# Reading an antibody interface on a Proteus monooxygenase

An arginine projects from a helix of the target, antibiotic biosynthesis monooxygenase from Proteus, and meets both chains of the starting antibody Fv. Every structure and binding effect described here is predicted by computation, not measured.

Target: MIKVIAEDFIKSGSIETVLPLYQELVKASQQEALCISYDLFVDEKDPGHFIFIESWPNKEALDIHCNSEHFRRIIPMIKQYTKAESKITLVNSVFDKNID

Starting design: VH: EVQLVESGGGLVQPGGSLRLSCAASGFKFSDFPMNWVRQAPGKGLEWVGEIFVYGGLGTTHYAESVKGRFTISRDDSKNSLYLQMNSLKTEDTAVYYCARLHLGGPNDPDNGYGMDPWGQGTTVTVSS VL: DIVMTQTPLSLSVTPGQPASISCKSSQSLLTSSGYTYLNWVLQKPGQSPQRLIYEVSNRASGVPDRFSGSGSGTDFTLKISRVEAEDVGVYYCMQILGLPTFGQGTKLEIK

Predicted starting complex, target first:
Amino acid sequence: MIKVIAEDFIKSGSIETVLPLYQELVKASQQEALCISYDLFVDEKDPGHFIFIESWPNKEALDIHCNSEHFRRIIPMIKQYTKAESKITLVNSVFDKNID
Amino acid sequence: EVQLVESGGGLVQPGGSLRLSCAASGFKFSDFPMNWVRQAPGKGLEWVGEIFVYGGLGTTHYAESVKGRFTISRDDSKNSLYLQMNSLKTEDTAVYYCARLHLGGPNDPDNGYGMDPWGQGTTVTVSS
Amino acid sequence: DIVMTQTPLSLSVTPGQPASISCKSSQSLLTSSGYTYLNWVLQKPGQSPQRLIYEVSNRASGVPDRFSGSGSGTDFTLKISRVEAEDVGVYYCMQILGLPTFGQGTKLEIK
């Protein structure tokens, strides 16, 4: 079980432009056979700070996701609208739970 | 003007190593997946591998024929793509091209996905 | 890997006559997003490959209108309505739905 925290920092003038791209990415990613969960949130204090919270069974499933059509098309498009480098954190449960 | 220029090709013996470079200009290099494609003498095009960096995490993919022997890397601060080739075989003899995966964009009149542009190529010869 | 199969592998055409090249993929290149990830690439003698057609039927910038692409799913066709001497080269279909793969190439020559 792998949890992924992925953060994008979007230019303030580009938020409306990226929302349809994010919506498509989330929908397609949730339909991947190995996707446990894939959700996008926005920081309450910064409307340009988008945060993915994802769960995958293993690193192979995450690699399949990163090679998917929707990832390979959409993520680079969104990257053109960022104001800072995105951050990705791979995390594990501290207490060895079966919680996703 | 968008350009890709490969370098570092040469003659090497089987089992040897070589490092190819691809210098990019005219676009924001860090935004795009980058690819290596090769062409053996008198043969067709063969994809070698791809690299994309997102959030400091480099995602690389390789053709089965080169997996474990070739390593793709990039230095976005130098607008440069690299191919480290180890344990070279005679069947690795080819012209090696770098290519950008063209994404288009909301304001790009050519919105197609595909490899554009391609570099001029650099020749690798593996021979005893 | 998605296998791309071209026919014929070689064409010899009289100038002014049409040419047609077939490409078949081992699986559908159409996605739920509505994109079909089939491109055509031309490599002229002594030159690097260049994009010719993207997404089945769209001509890249500077490509003459005598070139047309068609097809769907797994079956695709590139047509040249009237072949000119400058059209000589090797034509590849390629897909980018998954990891990129190319057809074997079709060499076009002038009789």

Binder residues are marked HC (heavy chain) or LC (light chain), and unmarked residues, such as that arginine, R72, are the target's. Numbering is sequential along each chain.

## Around R72, R73 and K79

Does the design gain or lose affinity with HC V to N at position 53, plus LC S to F at 33, Y to N at 35 and G to E at 98? It is predicted to lose heavily. The original residues contact K79, R73 and R72, but the variant has no reliable placement, so the cause is unclear.

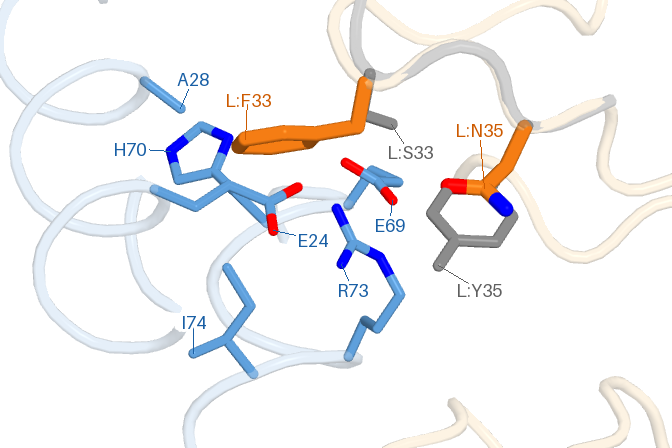
LC S to F at 33 and Y to N at 35 are overlaid on the earlier pose near E69 and R73, with old side chains gray, new ones orange and target residues blue. Only one of the repeated predictions is pictured each time, with dashes for its possible hydrogen bonds; the discussion ignores those that don't recur across predictions.

Does HC D to W at position 31 tend to improve or spoil binding? It seems to do neither in the model, and is not kept. Tryptophan adds K79 to the existing Q80 contact, while HC F52 loses F71.

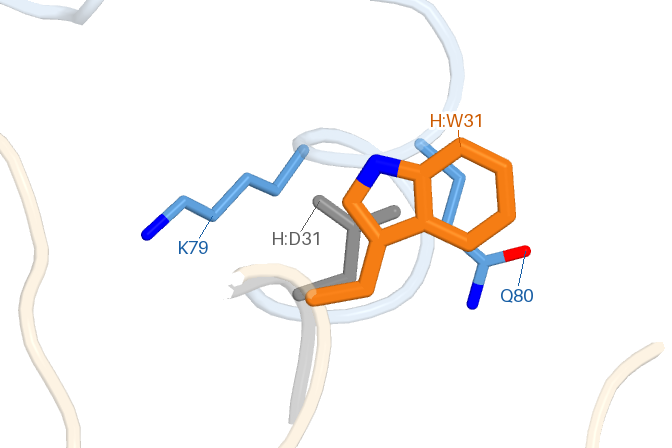
HC D to W at 31 is shown with K79 and Q80.

## The heavy-chain loops and their neighbours

Would HC S to T at position 30 and Y to L at 54 raise or lower binding? They are expected to lower it. The tyrosine hydrogen-bonds to D8 and lies against F71, I75, S86 and I88, whereas leucine, lacking ring and hydroxyl, finds no stable partner. Backbone hydrogen bonds to K79 also disappear, so either mutation may contribute.

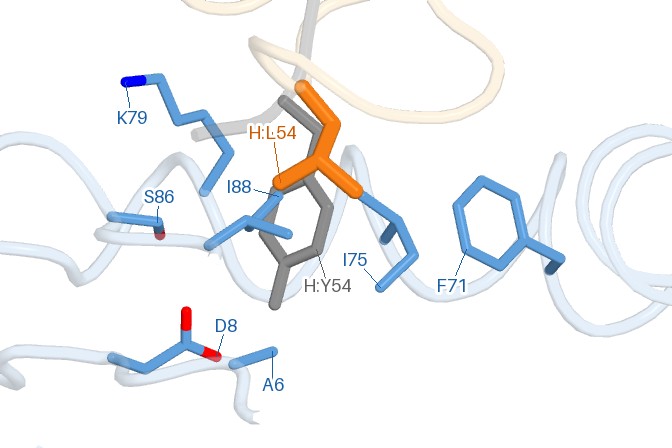
HC Y to L at 54 is shown with D8, F71, I75 and I88.

Is affinity gained or lost with HC E to G at position 50, G to W at 55 and T to V at 59, plus LC Y to E at 35? Predicted affinity falls sharply, and no dependable pose emerges. Removing the salt bridge between HC E50 and R72 is one plausible cause.

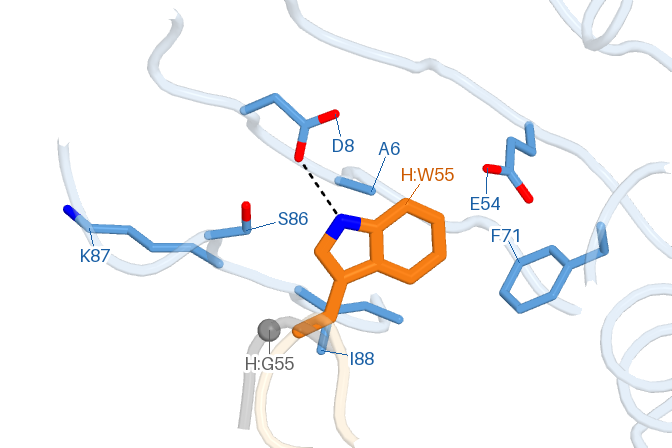
HC G to W at 55 is shown near S86, K87 and I88.

Do HC S to T at position 30, G to I at 55 and P to L at 106, plus LC I to L at 96, improve or spoil binding? They badly spoil modelled binding. The old residues meet K79, Y81 and R72 and skim the strand around I88; the new contacts are too uncertain to interpret.

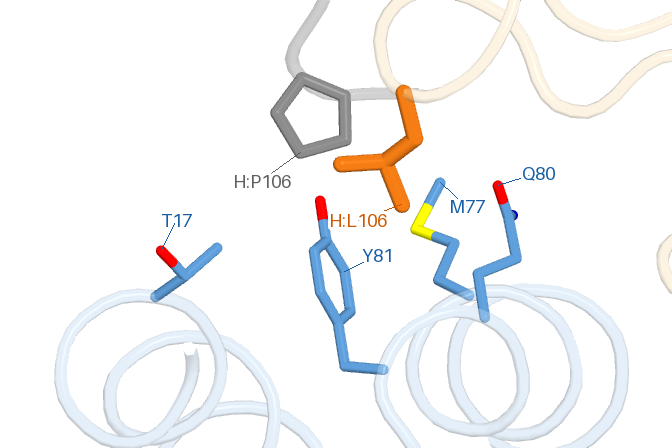
HC P to L at 106 is shown near M77, Q80 and Y81.

Relative to the current lead, still the starting design, would HC P to Y at position 33 raise or lower binding? It is expected to raise it, and is carried forward. Proline touches P76, while tyrosine reaches R72 too. The broader ring probably covers this helix better, although HC F52 loses F71.

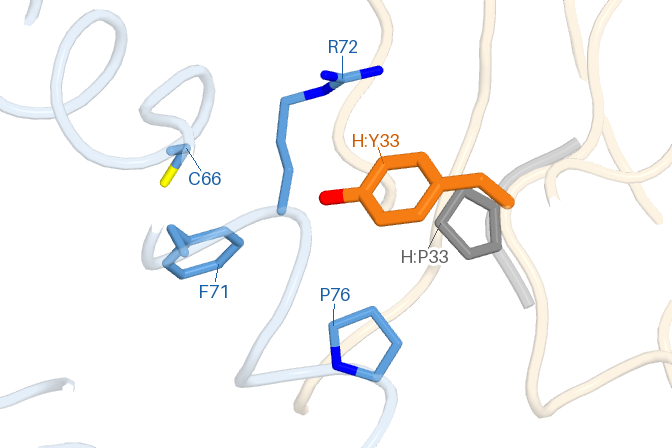
HC P to Y at 33 is shown with R72 and P76.

Does the design gain or lose affinity with HC D to W at position 31 and G to E at 105? It gains predicted affinity and becomes the current lead. Tryptophan keeps the Q80 contact, and glutamate grazes M77 where glycine had no lasting partner. Tryptophan alone was neutral earlier, suggesting a role for the glutamate or the changed background, but the contacts explain little.

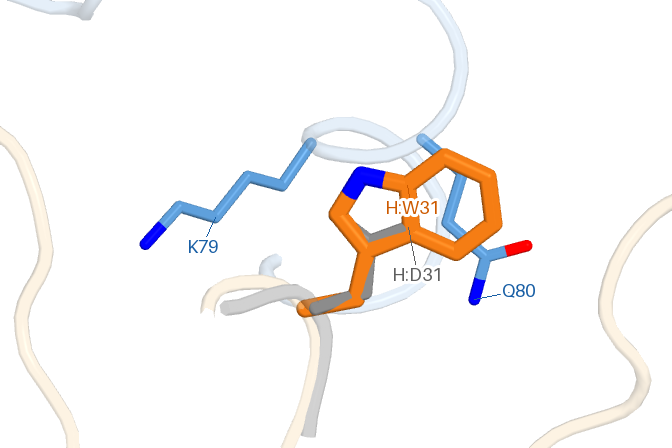
HC D to W at 31 is shown beside K79 and Q80.

## The light chain at E69 and R73

Does LC Y to F at position 37 tend to improve or spoil binding? It tends to spoil it in the model. The ring still rests on E69, but the hydrogen bonds to E69 and R73 go with the hydroxyl, which probably explains the loss.

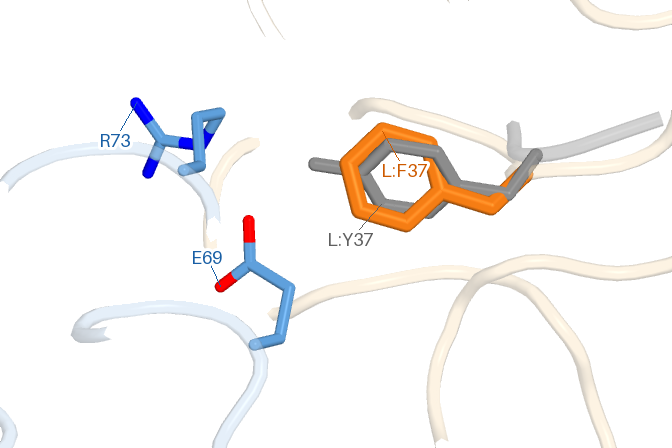
LC Y to F at 37 is shown with E69 and R73.

Would LC S to T at position 33 and Y to S at 35 raise or lower binding? Lower it, the prediction says. In the current lead, LC S33 hydrogen-bonds to E69, whereas threonine only brushes E24 and R73. The short serine at LC 35 also gives up the tyrosine's contact with R73.

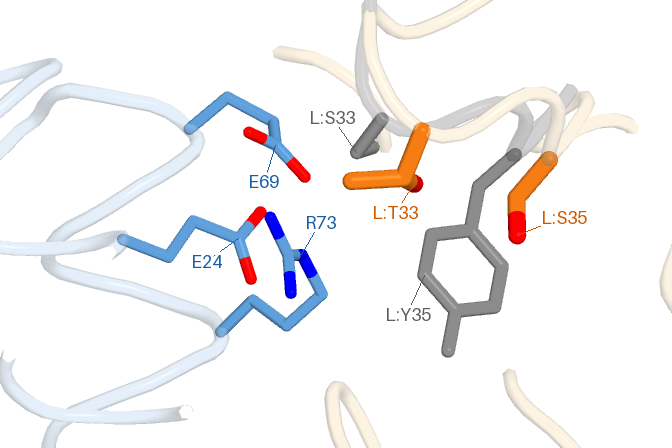
LC S to T at 33 and Y to S at 35 are shown with E24, E69 and R73.

Is affinity gained or lost with LC Y to F at position 35 and G to L at 98? It is predicted to be lost. Leucine turns a faint R72 contact into a backbone hydrogen bond, but phenylalanine lets go of R73. The hydroxyl may matter, though this round does not isolate it.

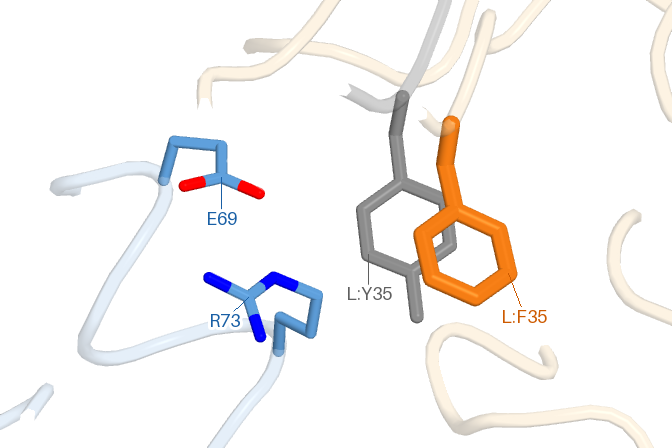
LC Y to F at 35 is shown with E69 and R73.

Does LC S to N at position 33 improve or spoil binding? It spoils computed binding. The hydrogen bond moves from E69 to E24, while HC F52 loses I75 and HC Y54 loses F71. The shorter serine seems to fit better.

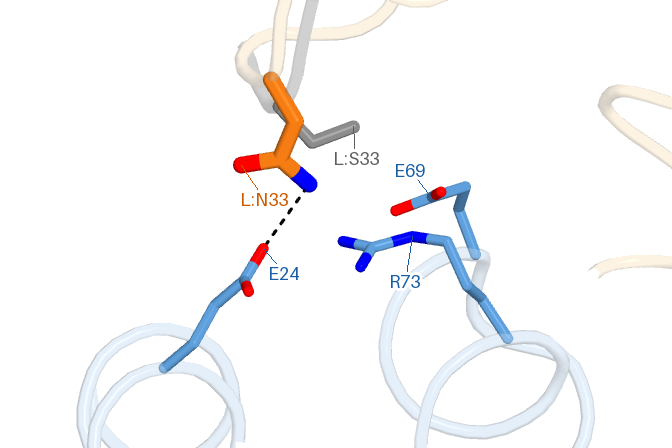
LC S to N at 33 is shown with E24, E69 and R73.

## The third heavy-chain loop and the wider site

Would HC P to F at position 106, plus LC T to S at 31, Y to R at 35 and P to A at 100, raise or lower binding? They are expected to raise it, and all are kept. The HC proline by now only grazes Q80, whereas phenylalanine lies against P76, M77 and Q80, and new hydrogen bonds link HC H61 to D63 and HC E105 to Q80.

LC S31 retains E69, LC R35 stays against R73 despite their like charges, and LC A100 drops a faint R72 contact. The added aromatic packing is a plausible source of the gain, but no mutation is tested alone.

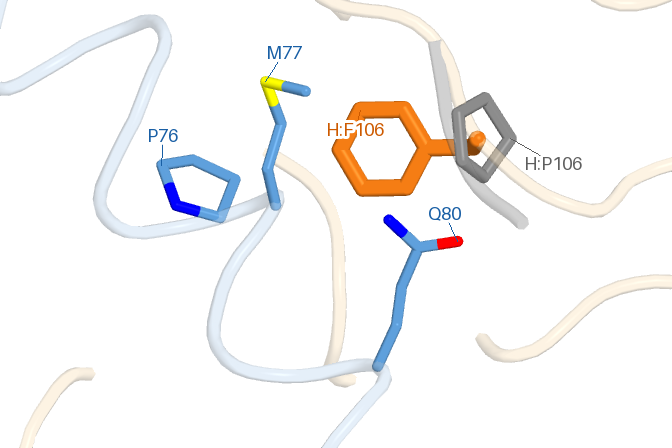
HC P to F at 106 is shown with P76, M77 and Q80.

Does the design gain or lose affinity with HC G to A at position 104 and LC S to K at 33? It loses a great deal in the model. Alanine firms up a marginal M77 contact, and lysine trades the E69 hydrogen bond for an E24 salt bridge and R73 packing. However, HC W31 loses K79, HC L103 loses R73 and HC E105 loses its Q80 bond, suggesting that nearby loops shift.

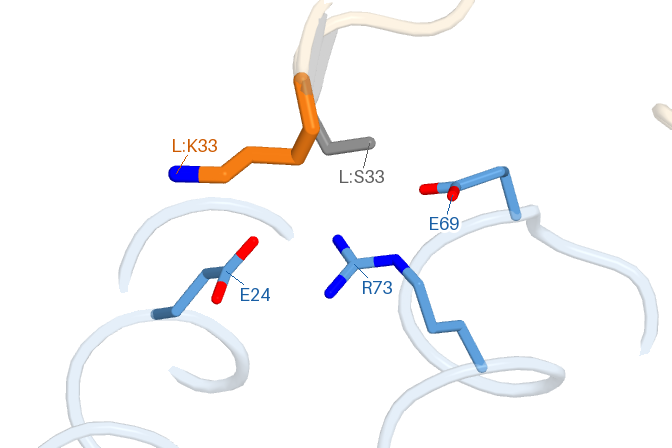
LC S to K at 33 is shown with E24, E69 and R73.

Do HC G to Q at position 55 and G to L at 104 improve or spoil binding? They are predicted to spoil it severely. Glutamine keeps the backbone bond to I88 and adds strand packing and a D8 hydrogen bond, while leucine settles on P76 and M77. Yet HC W31, HC F52 and HC Y54 lose K79, I75 and S86 respectively, so the added bulk may displace established contacts.

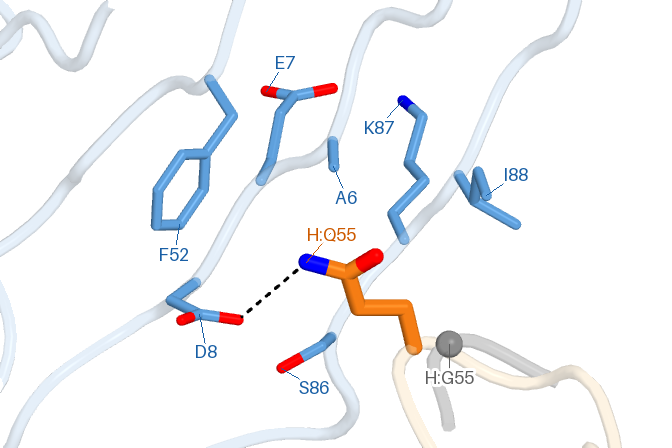
HC G to Q at 55 is shown with A6, D8, S86, K87 and I88.

Would HC W to F at position 31, V to T at 53, E to P at 105 and F to L at 106 raise or lower binding? They are expected to lower it. The first two preserve their contacts, but proline loses the backbone bond to Q80 and leucine misses P76 and M77. The bond between HC G55 and I88 also goes.

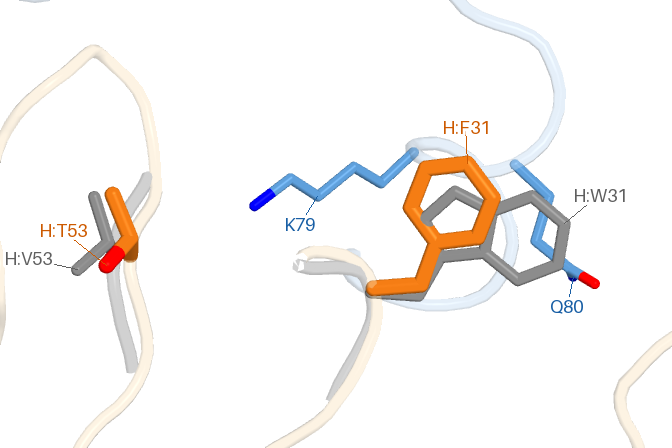
HC W to F at 31 and V to T at 53 are shown with K79 and Q80.

Is affinity gained or lost with HC G to P at position 104 and LC S to G at 33? Predicted affinity drops steeply. Proline loses the light touch on R73 and M77, and LC G33 has no hydroxyl for E69. HC L103 moves from R73 to P76, hinting that the rigid proline reshapes the loop.

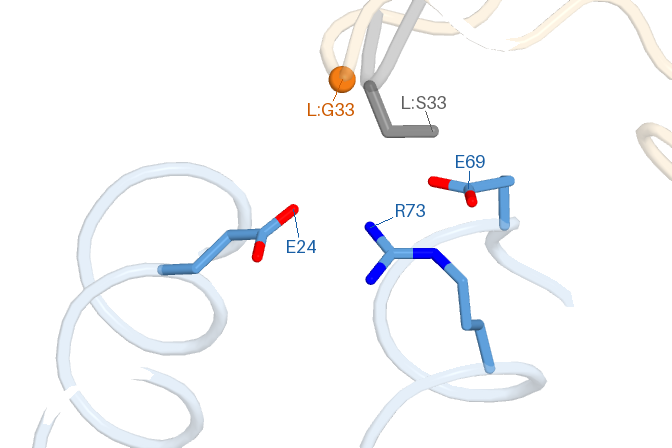
LC S to G at 33 is shown with E24, E69 and R73.

## The whole interface

The best design comes from round 12 and is predicted to bind far better than the start. It carries HC W31, Y33, E105 and F106, with LC S31, R35 and A100.

Final design: VH: EVQLVESGGGLVQPGGSLRLSCAASGFKFSWFYMNWVRQAPGKGLEWVGEIFVYGGLGTTHYAESVKGRFTISRDDSKNSLYLQMNSLKTEDTAVYYCARLHLGEFNDPDNGYGMDPWGQGTTVTVSS VL: DIVMTQTPLSLSVTPGQPASISCKSSQSLLSSSGRTYLNWVLQKPGQSPQRLIYEVSNRASGVPDRFSGSGSGTDFTLKISRVEAEDVGVYYCMQILGLATFGQGTKLEIK

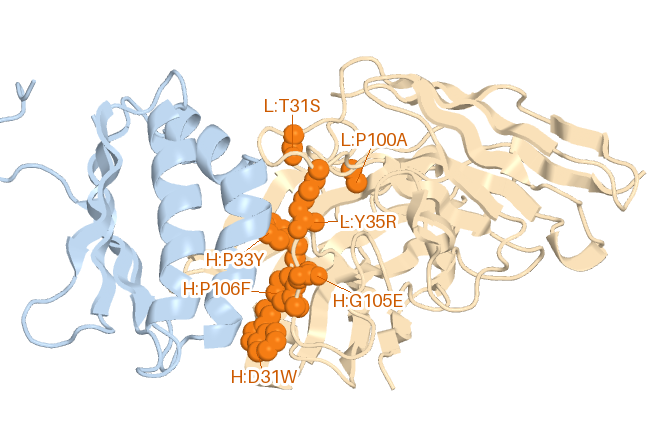
The final complex shows the target in pale blue and the binder in pale orange, with side chains that differ from the start as orange spheres.

The predictions favor aromatic side chains along the helical surface from R72 to Q80. HC Y33 has the clearest support, while HC F106 and HC W31 come from improvements shared with other mutations. The favored design also keeps acidic HC E50 at R72, HC F52 over I75 and P76, and HC Y54 between D8 and the nearby hydrophobic residues. At E69, the predictions favor the hydroxyls of LC S33 and LC Y37.

They argue against removing those hydroxyls or replacing the glycines at HC 55 and 104, although the glycines are only ever changed alongside other residues. Extra contacts, even a salt bridge, can accompany weaker predicted binding when established ones are lost.